# An antibody Fv against ribosomal protein uL22

The starting design is an antibody Fv that sits on a largely helical, acidic patch of large ribosomal subunit protein uL22. All structures and binding outcomes here are computed predictions, and none has been measured.

Target sequence: MMEVTAKLRGAAISAQKARLVADLIRGKSVAHALNILNFSNKKAAVLVKKALESAIANAEHNNSLDVDDLKVSTIYVDEGMSLKRIMPRAKGRADRITKRTCHITVKVGV

Starting design: VH: QVQLVQSGAEVKKPGASVKVSCKASGYGSTSRDVHWVRQAPGQGLEWMGYINLKIGFIKYNEKFRGKATMTSDTSASTAYMELSSLRSDDTAVYYCARKLKGRLAMNYWGQGTTVTVSS VL: DIVMTQSPSTLSASVGDRVTITCKASQDINNYLAWYQQKPGKAPKLLISDATTLQSGVPSRFSGSGSGTEFTLTISSLQPDDFATYFCQQLLSYPLTFGQGTKLEIK

Here is the predicted structure of the unmutated complex.
Amino acid sequence: MMEVTAKLRGAAISAQKARLVADLIRGKSVAHALNILNFSNKKAAVLVKKALESAIANAEHNNSLDVDDLKVSTIYVDEGMSLKRIMPRAKGRADRITKRTCHITVKVGV
Amino acid sequence: QVQLVQSGAEVKKPGASVKVSCKASGYGSTSRDVHWVRQAPGQGLEWMGYINLKIGFIKYNEKFRGKATMTSDTSASTAYMELSSLRSDDTAVYYCARKLKGRLAMNYWGQGTTVTVSS
Amino acid sequence: DIVMTQSPSTLSASVGDRVTITCKASQDINNYLAWYQQKPGKAPKLLISDATTLQSGVPSRFSGSGSGTEFTLTISSLQPDDFATYFCQQLLSYPLTFGQGTKLEIK
């Protein structure tokens, strides 16, 4: 099976949140997947869509595949770098926050 | 026989918008992607992007994102390009073009649509 | 963006002459290059794909050569119908950029 890959590294969202969206489109036609992502109001959908669109364009241009025949054959999310920050609060208190990232990998094929 | 037939010439004032159409007939060996290329008077050719007629996937040249909006009507086999907030430097001939499946070069071209923006 | 630079910008020649038009890419584009002919008021016409492949219906006096960063369109014996503007286009990566054109005029 010929697959064409795109990866979005360092997406500013947790891997857990991205996986929820990724699971919605795994195995779907790109037409159906784009429709799902376009009507989602989740932040992760924008980032997953960006990765998917890159894979579609790569398949069309670099591998001469017809866009309208493509399916999302593989999609997975790896954890990226996390930064732990101290947020100052009034009265000498401080909170600890974690800013997470992930890497989204999309493969499309016929 | 592949044909691309474009809408007629348009004269617009600055600030207006225009929607150019490109009707594709004849399929078979051609890609369902319709490319848009512009040519300002006395100037060269600029690739603007493409739209897939079946699923509506769009790849823009980022230079034209926001100025151009590509849409399609699958049932009519027609691609559209709307240019917004027209300025005099949007005056150009706008071509649609298609390539053969599995090929990269543009084999088939519409006749062009002249858009003139003048006060 | 890959920049395509054609030379010369204007070329004057007589019927029967051998003419050569050059196109240079700002980076290696392998053989992902096409040549087009355009006459005033008309759409471009594809002459050559993949740097060297002559398209169906194009006269054999047209030929393309080169790979990588430098490409040449040659017309072996110029005919009256060949006076036009010629464009190269790189097809390696988006955006698909064209050269600025070479106008071939009668001397």

HC and LC mark the binder's heavy and light chains. Numbering is sequential along each chain and follows no antibody scheme.

Target E60 takes hydrogen bonds from HC Y50 and LC Y94 and forms a salt bridge with HC K99, while the like charge of HC D33 lies nearby. Target D68 meets HC R32, N52 and K54, and target D66 pairs with HC K101. HC I55 and F57 cover a more hydrophobic surface around target V67, and CDR-L3 rests against target H61.

Each mutant is made from, and compared with, the parent sequence, meaning the best design up to that point.

## Around target D68 and its neighbors

Do HC K54N and HC I55W together favor binding or disfavor it? They are predicted to disfavor it. In the parent sequence, HC K54 lies against target D68, and HC I55 fits among target A31, V67 and D68. The mutant cannot be placed reliably, so its contacts are unknown. Losing a positive charge beside an aspartate could hurt, as could altering the isoleucine's fit.

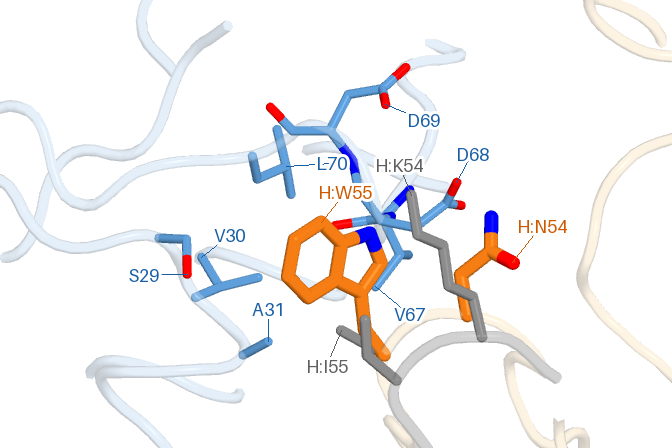
HC K54N and I55W are overlaid on the parent pose near target A31, V67 and D68, with old side chains gray, new ones orange and target residues blue. Only one of the repeated predictions is pictured each time, with dashes for its possible hydrogen bonds; the text follows the consensus of the predictions, so the two can differ.

True or false: HC R32W with LC L91W would favor binding. False; the pair is expected to disfavor it. HC R32 forms a salt bridge with target D68, which tryptophan cannot do. LC L91 bonds to target H61 through its backbone, so a new side chain would affect that bond only indirectly. No dependable pose emerges to show which mutation matters.

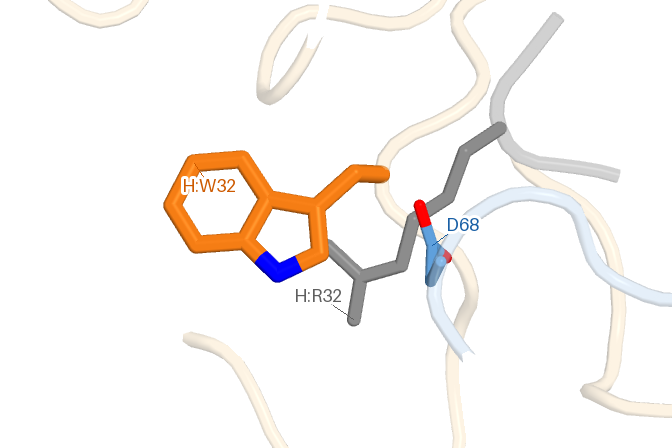
HC R32W is shown beside target D68.

What do HC I55L and HC G102R do to the strength of the complex? They weaken it in the prediction, and leave its arrangement uncertain. Leucine matches isoleucine in size but branches differently, which may spoil the fit against target A31, V67 and D68. HC G102 only grazes target S64, but replacing a glycine can restrict the shapes a loop adopts. Either mutation could be responsible.

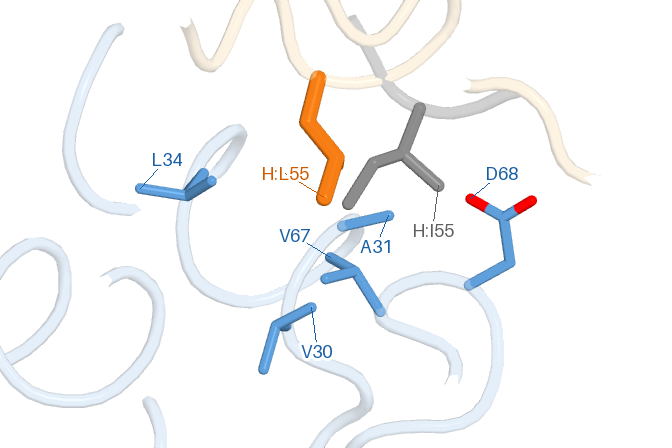
HC I55L is shown among target A31, L34, V67 and D68.

Would you keep or drop a mutant carrying HC Y50F, HC G102S and LC L92K? Drop it; predicted binding suffers. HC Y50 packs against target E60 and donates a hydrogen bond to it, and phenylalanine lacks the necessary hydroxyl. That is a plausible cost, but the glycine near target S64 also changes, as does the leucine whose backbone bonds to target H61. There is no trustworthy structure to separate these effects.

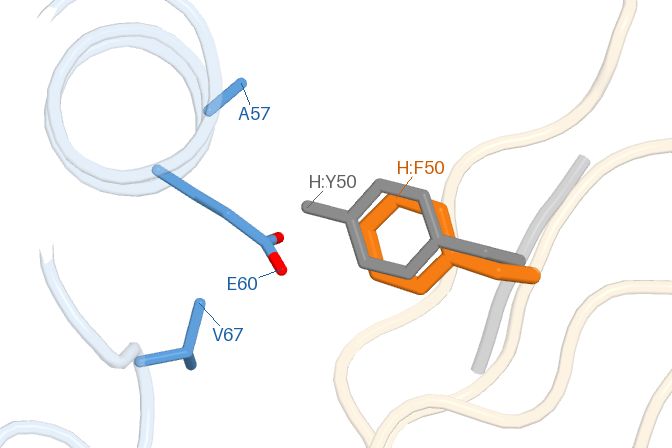
HC Y50F is shown with target A57, E60 and V67.

Does pairing HC N52L with HC I55Y favor binding or disfavor it? It disfavors it, by the computed ranking. HC N52 hydrogen-bonds to target D68, and leucine offers that carboxylate no polar partner. Tyrosine also reshapes the surface that HC position 55 presents to target A31 and V67. Both explanations are inferences, since the mutant has no well-defined pose.

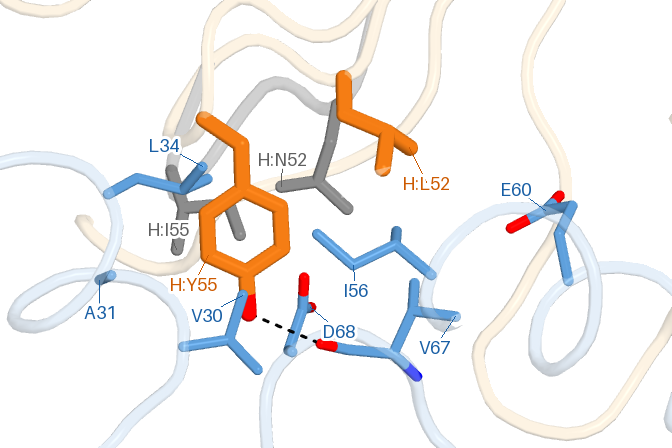
HC N52L and I55Y are shown near target A31, L34, E60, V67 and D68.

True or false: relative to the parent sequence, HC N52W with HC K54A would favor binding. False; modelled binding is poorer. Both original residues touch target D68, the asparagine by a hydrogen bond and the lysine by packing. The new contacts are unresolved, but a bulky ring and a methyl group seem poor substitutes for an amide and a positive charge beside an acid.

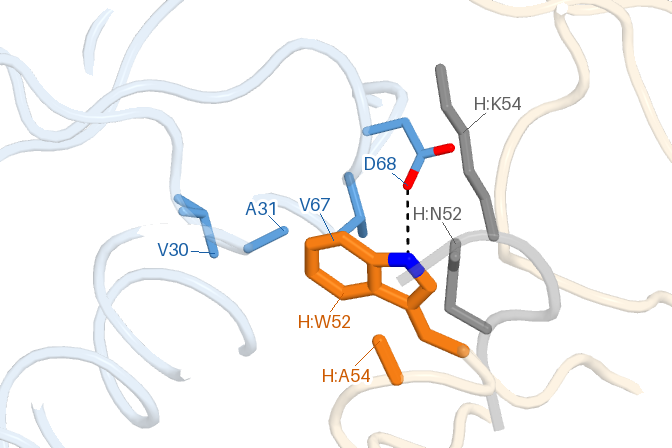
HC N52W and K54A are shown with target V30, A31, V67 and D68.

## The loops facing target E60, H61 and D68

What does HC N52F with LC Y94T do to the strength of the complex? It is predicted to weaken it. Phenylalanine cannot reproduce the hydrogen bond from HC N52 to target D68. LC Y94 bonds to target E60 while leaning on target H61, and threonine is probably too short to do both. The mutant's placement is unreliable, so these losses are inferred.

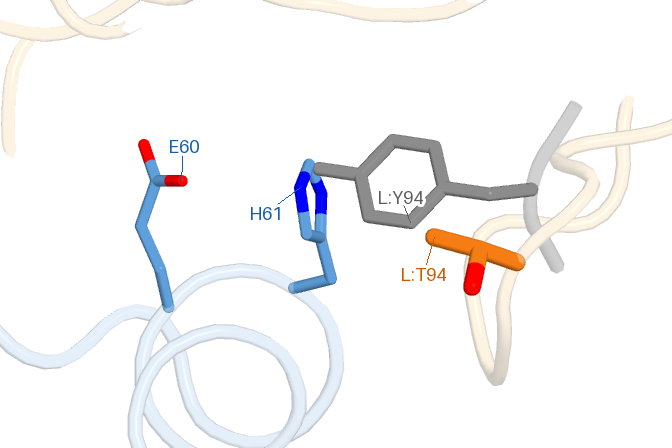
LC Y94T is shown beside target E60 and H61.

Would you keep or drop the mutant with HC R32K and HC G102A? Drop it; binding is expected to suffer. Lysine preserves the charge that pairs with target D68 but has less reach and a different bonding geometry. Alanine adds only a methyl group near target S64, yet may constrain CDR-H3. Even these conservative mutations leave no convincing pose, and the cause stays open.

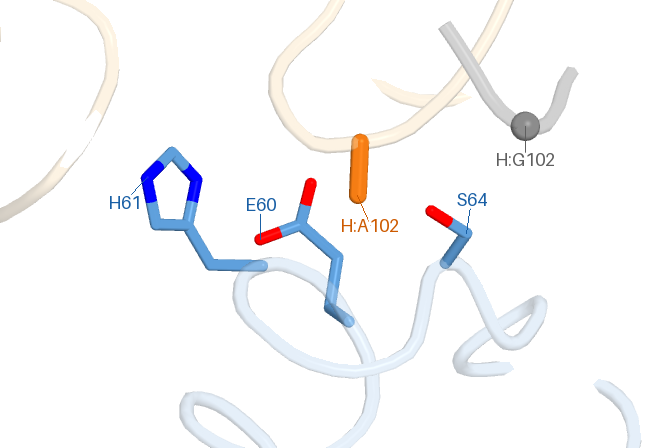
HC G102A is overlaid on the parent pose near target E60, H61 and S64.

Do HC K99G and LC L96Q favor binding or disfavor it? The prediction is that they disfavor it. Glycine removes the side chain that forms a salt bridge with target E60, while LC L96 has only a glancing contact with target H61 to lose. The missing charge is the more obvious suspect, though the mutant docks too uncertainly to confirm it.

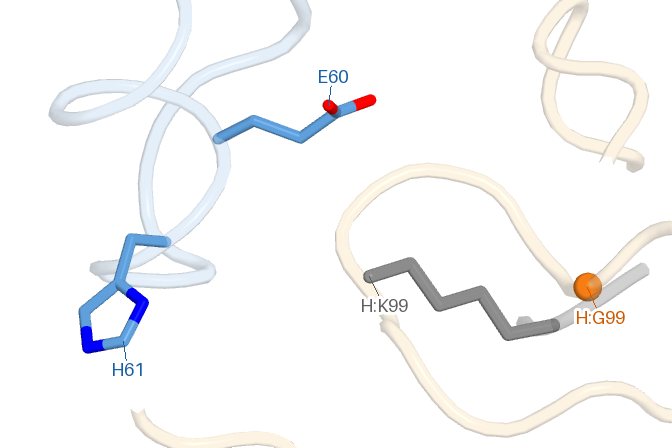
HC K99G is shown with target E60 and H61.

True or false: HC R32H with HC D33L would favor binding. False; the computed effect is unfavorable. Leucine removes a negative charge close to target E60, which might help by itself. However, histidine is shorter than arginine and mostly neutral, so it is unlikely to preserve the salt bridge to target D68. With no settled pose and two mutations at once, the effect of removing HC D33 remains unknown.

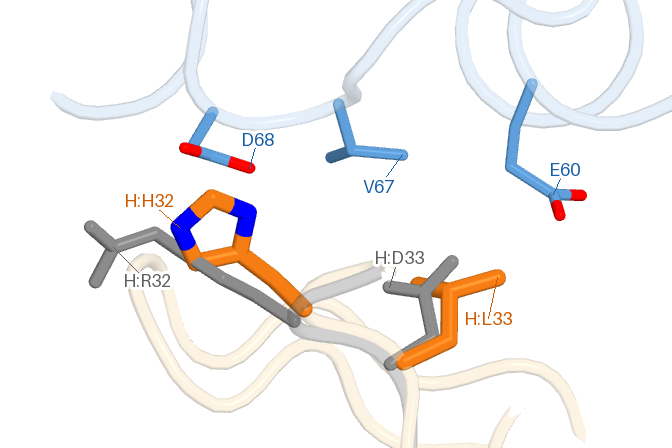
HC R32H and D33L are overlaid on the parent pose near target E60, V67 and D68.

## CDR-H2 and the light-chain loops

What do HC F57Y and LC L92R do to the strength of the complex? They strengthen it greatly in the prediction, and this mutant becomes the parent sequence. HC F57 lies against target E53, I56 and V67. Tyrosine keeps an aromatic ring there, packing against target L34, E53 and V67, and adds a hydrogen bond to E53. LC R92 hydrogen-bonds to target N62, where the leucine offers a backbone bond to target H61.

Elsewhere, HC L104 gains packing against target H61 and LC Y94 against target A57, while HC R32 loses its salt bridge to target D68. Both new side chains plausibly suit the polar groups around them, but neither can be credited alone.

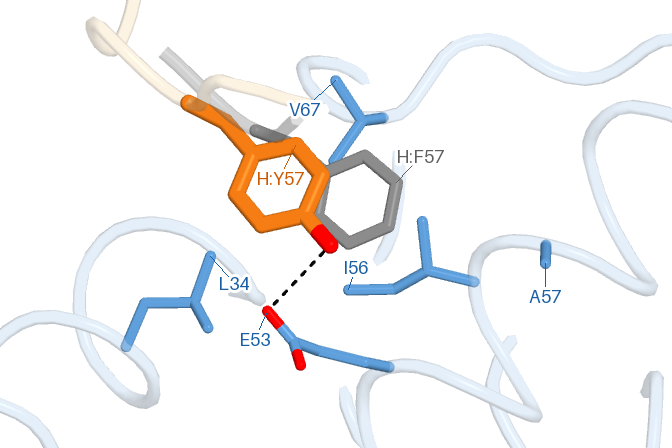
HC F57Y is shown among target L34, E53, I56, A57 and V67.

Would you keep or drop a mutant with HC I55Y, LC Y32Q and LC S93L? Drop it; predicted binding suffers badly. The pose shifts, and HC Y55 meets target A31, H32 and N35, giving up the isoleucine's contacts with target V67 and D68. LC Y32 rests on target H61, whereas glutamine merely brushes target N63. LC L93 finds packing against target N62.

HC K59 gains a salt bridge to target E60, but HC Y50 stops packing against that residue and HC K54 leaves target D68. The new contacts apparently fail to compensate for displacing CDR-H2.

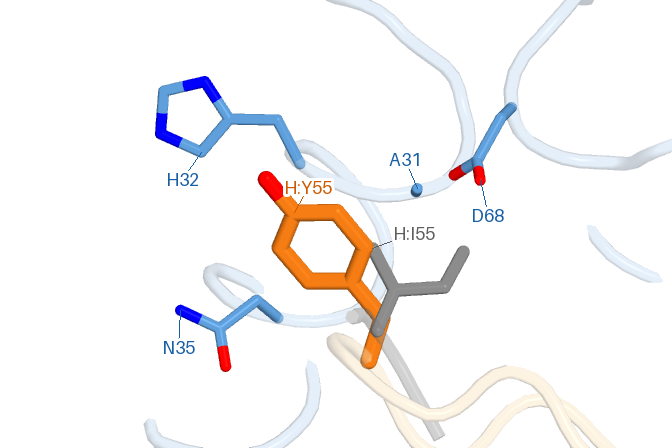
HC I55Y is shown near target A31, H32, N35 and D68, with the parent binder overlaid on the new pose.

Do HC R103K, LC Y32K and LC Y94K favor binding or disfavor it? They are predicted to favor it, and all three enter the parent sequence. LC Y94 hydrogen-bonds to target E60 and packs against target A57, E60 and H61. In a shifted pose, LC K94 forms a salt bridge with E60 and a hydrogen bond to target N63.

Neither of the other new lysines makes a lasting contact, so LC position 32 gives up its packing against target H61. HC D33 moves away from target E60, and HC Y57 loses its bond to target E53 while gaining packing against target A57 and E60. Added positive charge may suit this acidic surface, though no mutation is isolated.

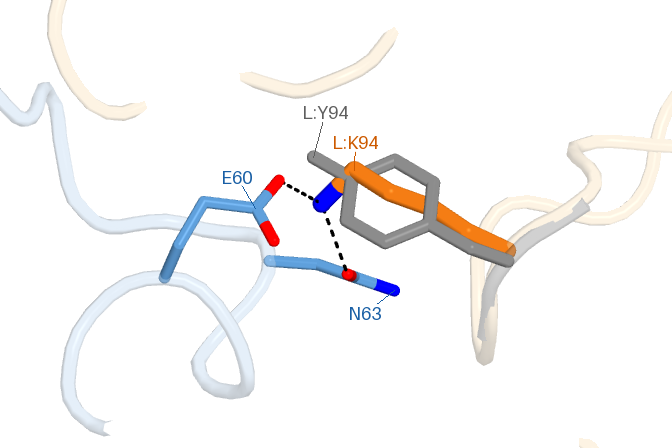
LC Y94K is shown with target E60 and N63, with the parent binder overlaid on the new pose.

True or false: HC S31F, HC K59R and LC R92F together would favor binding. False; they are expected to disfavor it. HC K59 scarcely reaches target E60, whereas arginine forms a salt bridge with it and bonds to the backbone of target A57. LC position 92 keeps a backbone bond to target N63.

Against that, HC F31 loses the serine's hydrogen bond to target D66, and packing disappears between HC N52 and target D68 and between HC I55 and target L34. These losses, with the removal of a positive charge, may outweigh the gains, but the contacts alone do not settle the balance.

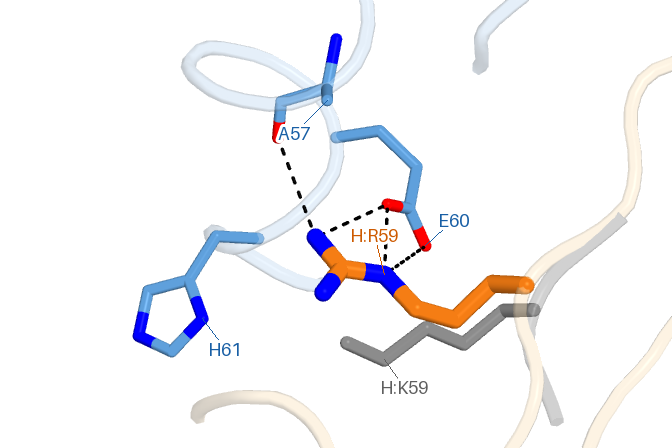
HC K59R is shown with target A57, E60 and H61.

What do LC K94Y and LC L96D do to the strength of the complex? They strengthen the modelled complex, and both are carried forward. The pose shifts again, and the restored tyrosine hydrogen-bonds to target E60 while packing against target A57, E60 and H61. LC L96 only skims target N63, but aspartate hydrogen-bonds to target H61. HC Y57 also recovers its bond to target E53, although HC S31 loses its bond to target D66.

An acid can apparently be accommodated on this acidic target when it faces a histidine. Because the mutations arrive together, the result does not show that tyrosine by itself beats lysine.

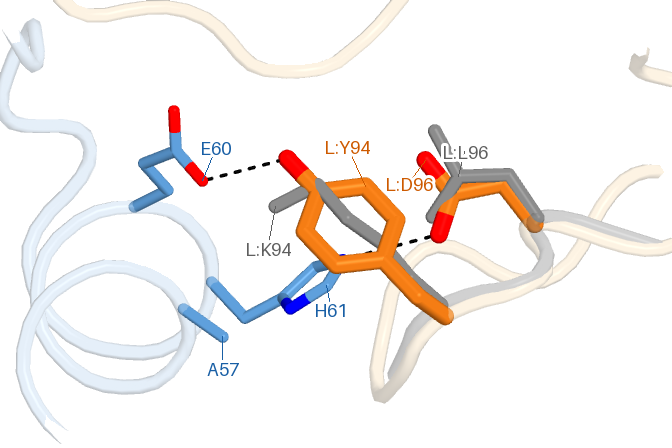
LC K94Y and L96D are shown with target A57, E60 and H61, with the parent binder overlaid on the new pose.

Would you keep or drop the mutant with HC I55R and LC Y94M? Drop it; predicted binding falls sharply. Arginine puts a long, charged side chain where isoleucine fits against target A31, V67 and D68. Methionine has neither the ring that lies on target H61 nor the hydroxyl that bonds to target E60. Both sites are plausibly disrupted, though no reliable pose shows how.

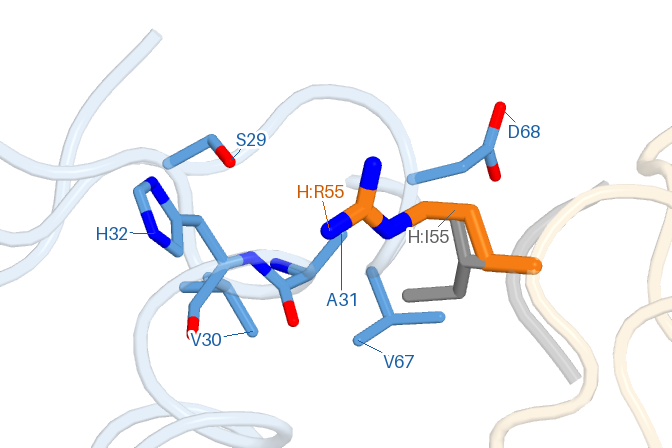
HC I55R is overlaid on the parent pose near target A31, H32, V67 and D68.

## The assembled interface

The best design overall carries HC F57Y and R103K with LC Y32K, L92R and L96D. It is predicted to bind far better than the starting design, and its interface is modelled with confidence.

Final design: VH: QVQLVQSGAEVKKPGASVKVSCKASGYGSTSRDVHWVRQAPGQGLEWMGYINLKIGYIKYNEKFRGKATMTSDTSASTAYMELSSLRSDDTAVYYCARKLKGKLAMNYWGQGTTVTVSS VL: DIVMTQSPSTLSASVGDRVTITCKASQDINNKLAWYQQKPGKAPKLLISDATTLQSGVPSRFSGSGSGTEFTLTISSLQPDDFATYFCQQLRSYPDTFGQGTKLEIK

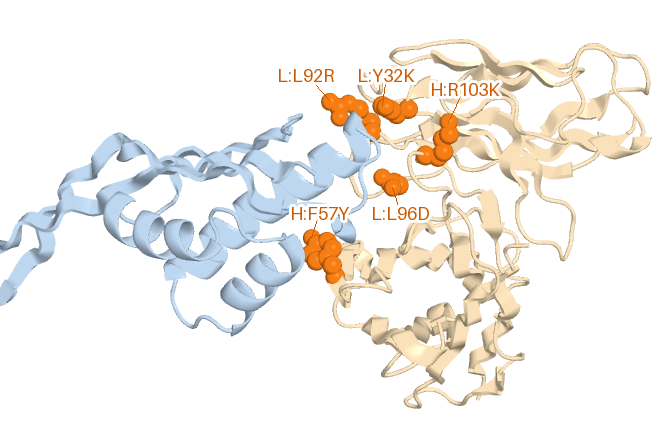
The whole final complex is shown with the target pale blue, the binder pale orange and side chains that differ from the start as orange spheres.

The predictions favor a binder that covers the target's hydrophobic patch and supplies polar partners for the residues around it. In CDR-H2, that means isoleucine at HC 55 against target A31 and V67, tyrosine at HC 57 to combine packing with a bond to target E53, and asparagine at HC 52 beside target D68.

At target E60, the favored partners are hydrogen-bond donors with enough reach: tyrosine at HC 50 and LC 94, with lysine also serving at LC 94 in a shifted pose. Target H61 takes packing from HC L104 and LC Y94 and a bond from LC D96. LC R92 bonds to target N62, and HC K101 supplies positive charge to target D66 and D69.

The predictions argue against hydrophobic replacements for HC N52, side chains at HC 50 or LC 94 that cannot bond to target E60, and replacing HC I55, even with leucine. Mutants that alter HC R32, K99 or G102 also fare worse. Since every mutant combines mutations, these preferences are inferences, best supported where the same position recurs with different partners.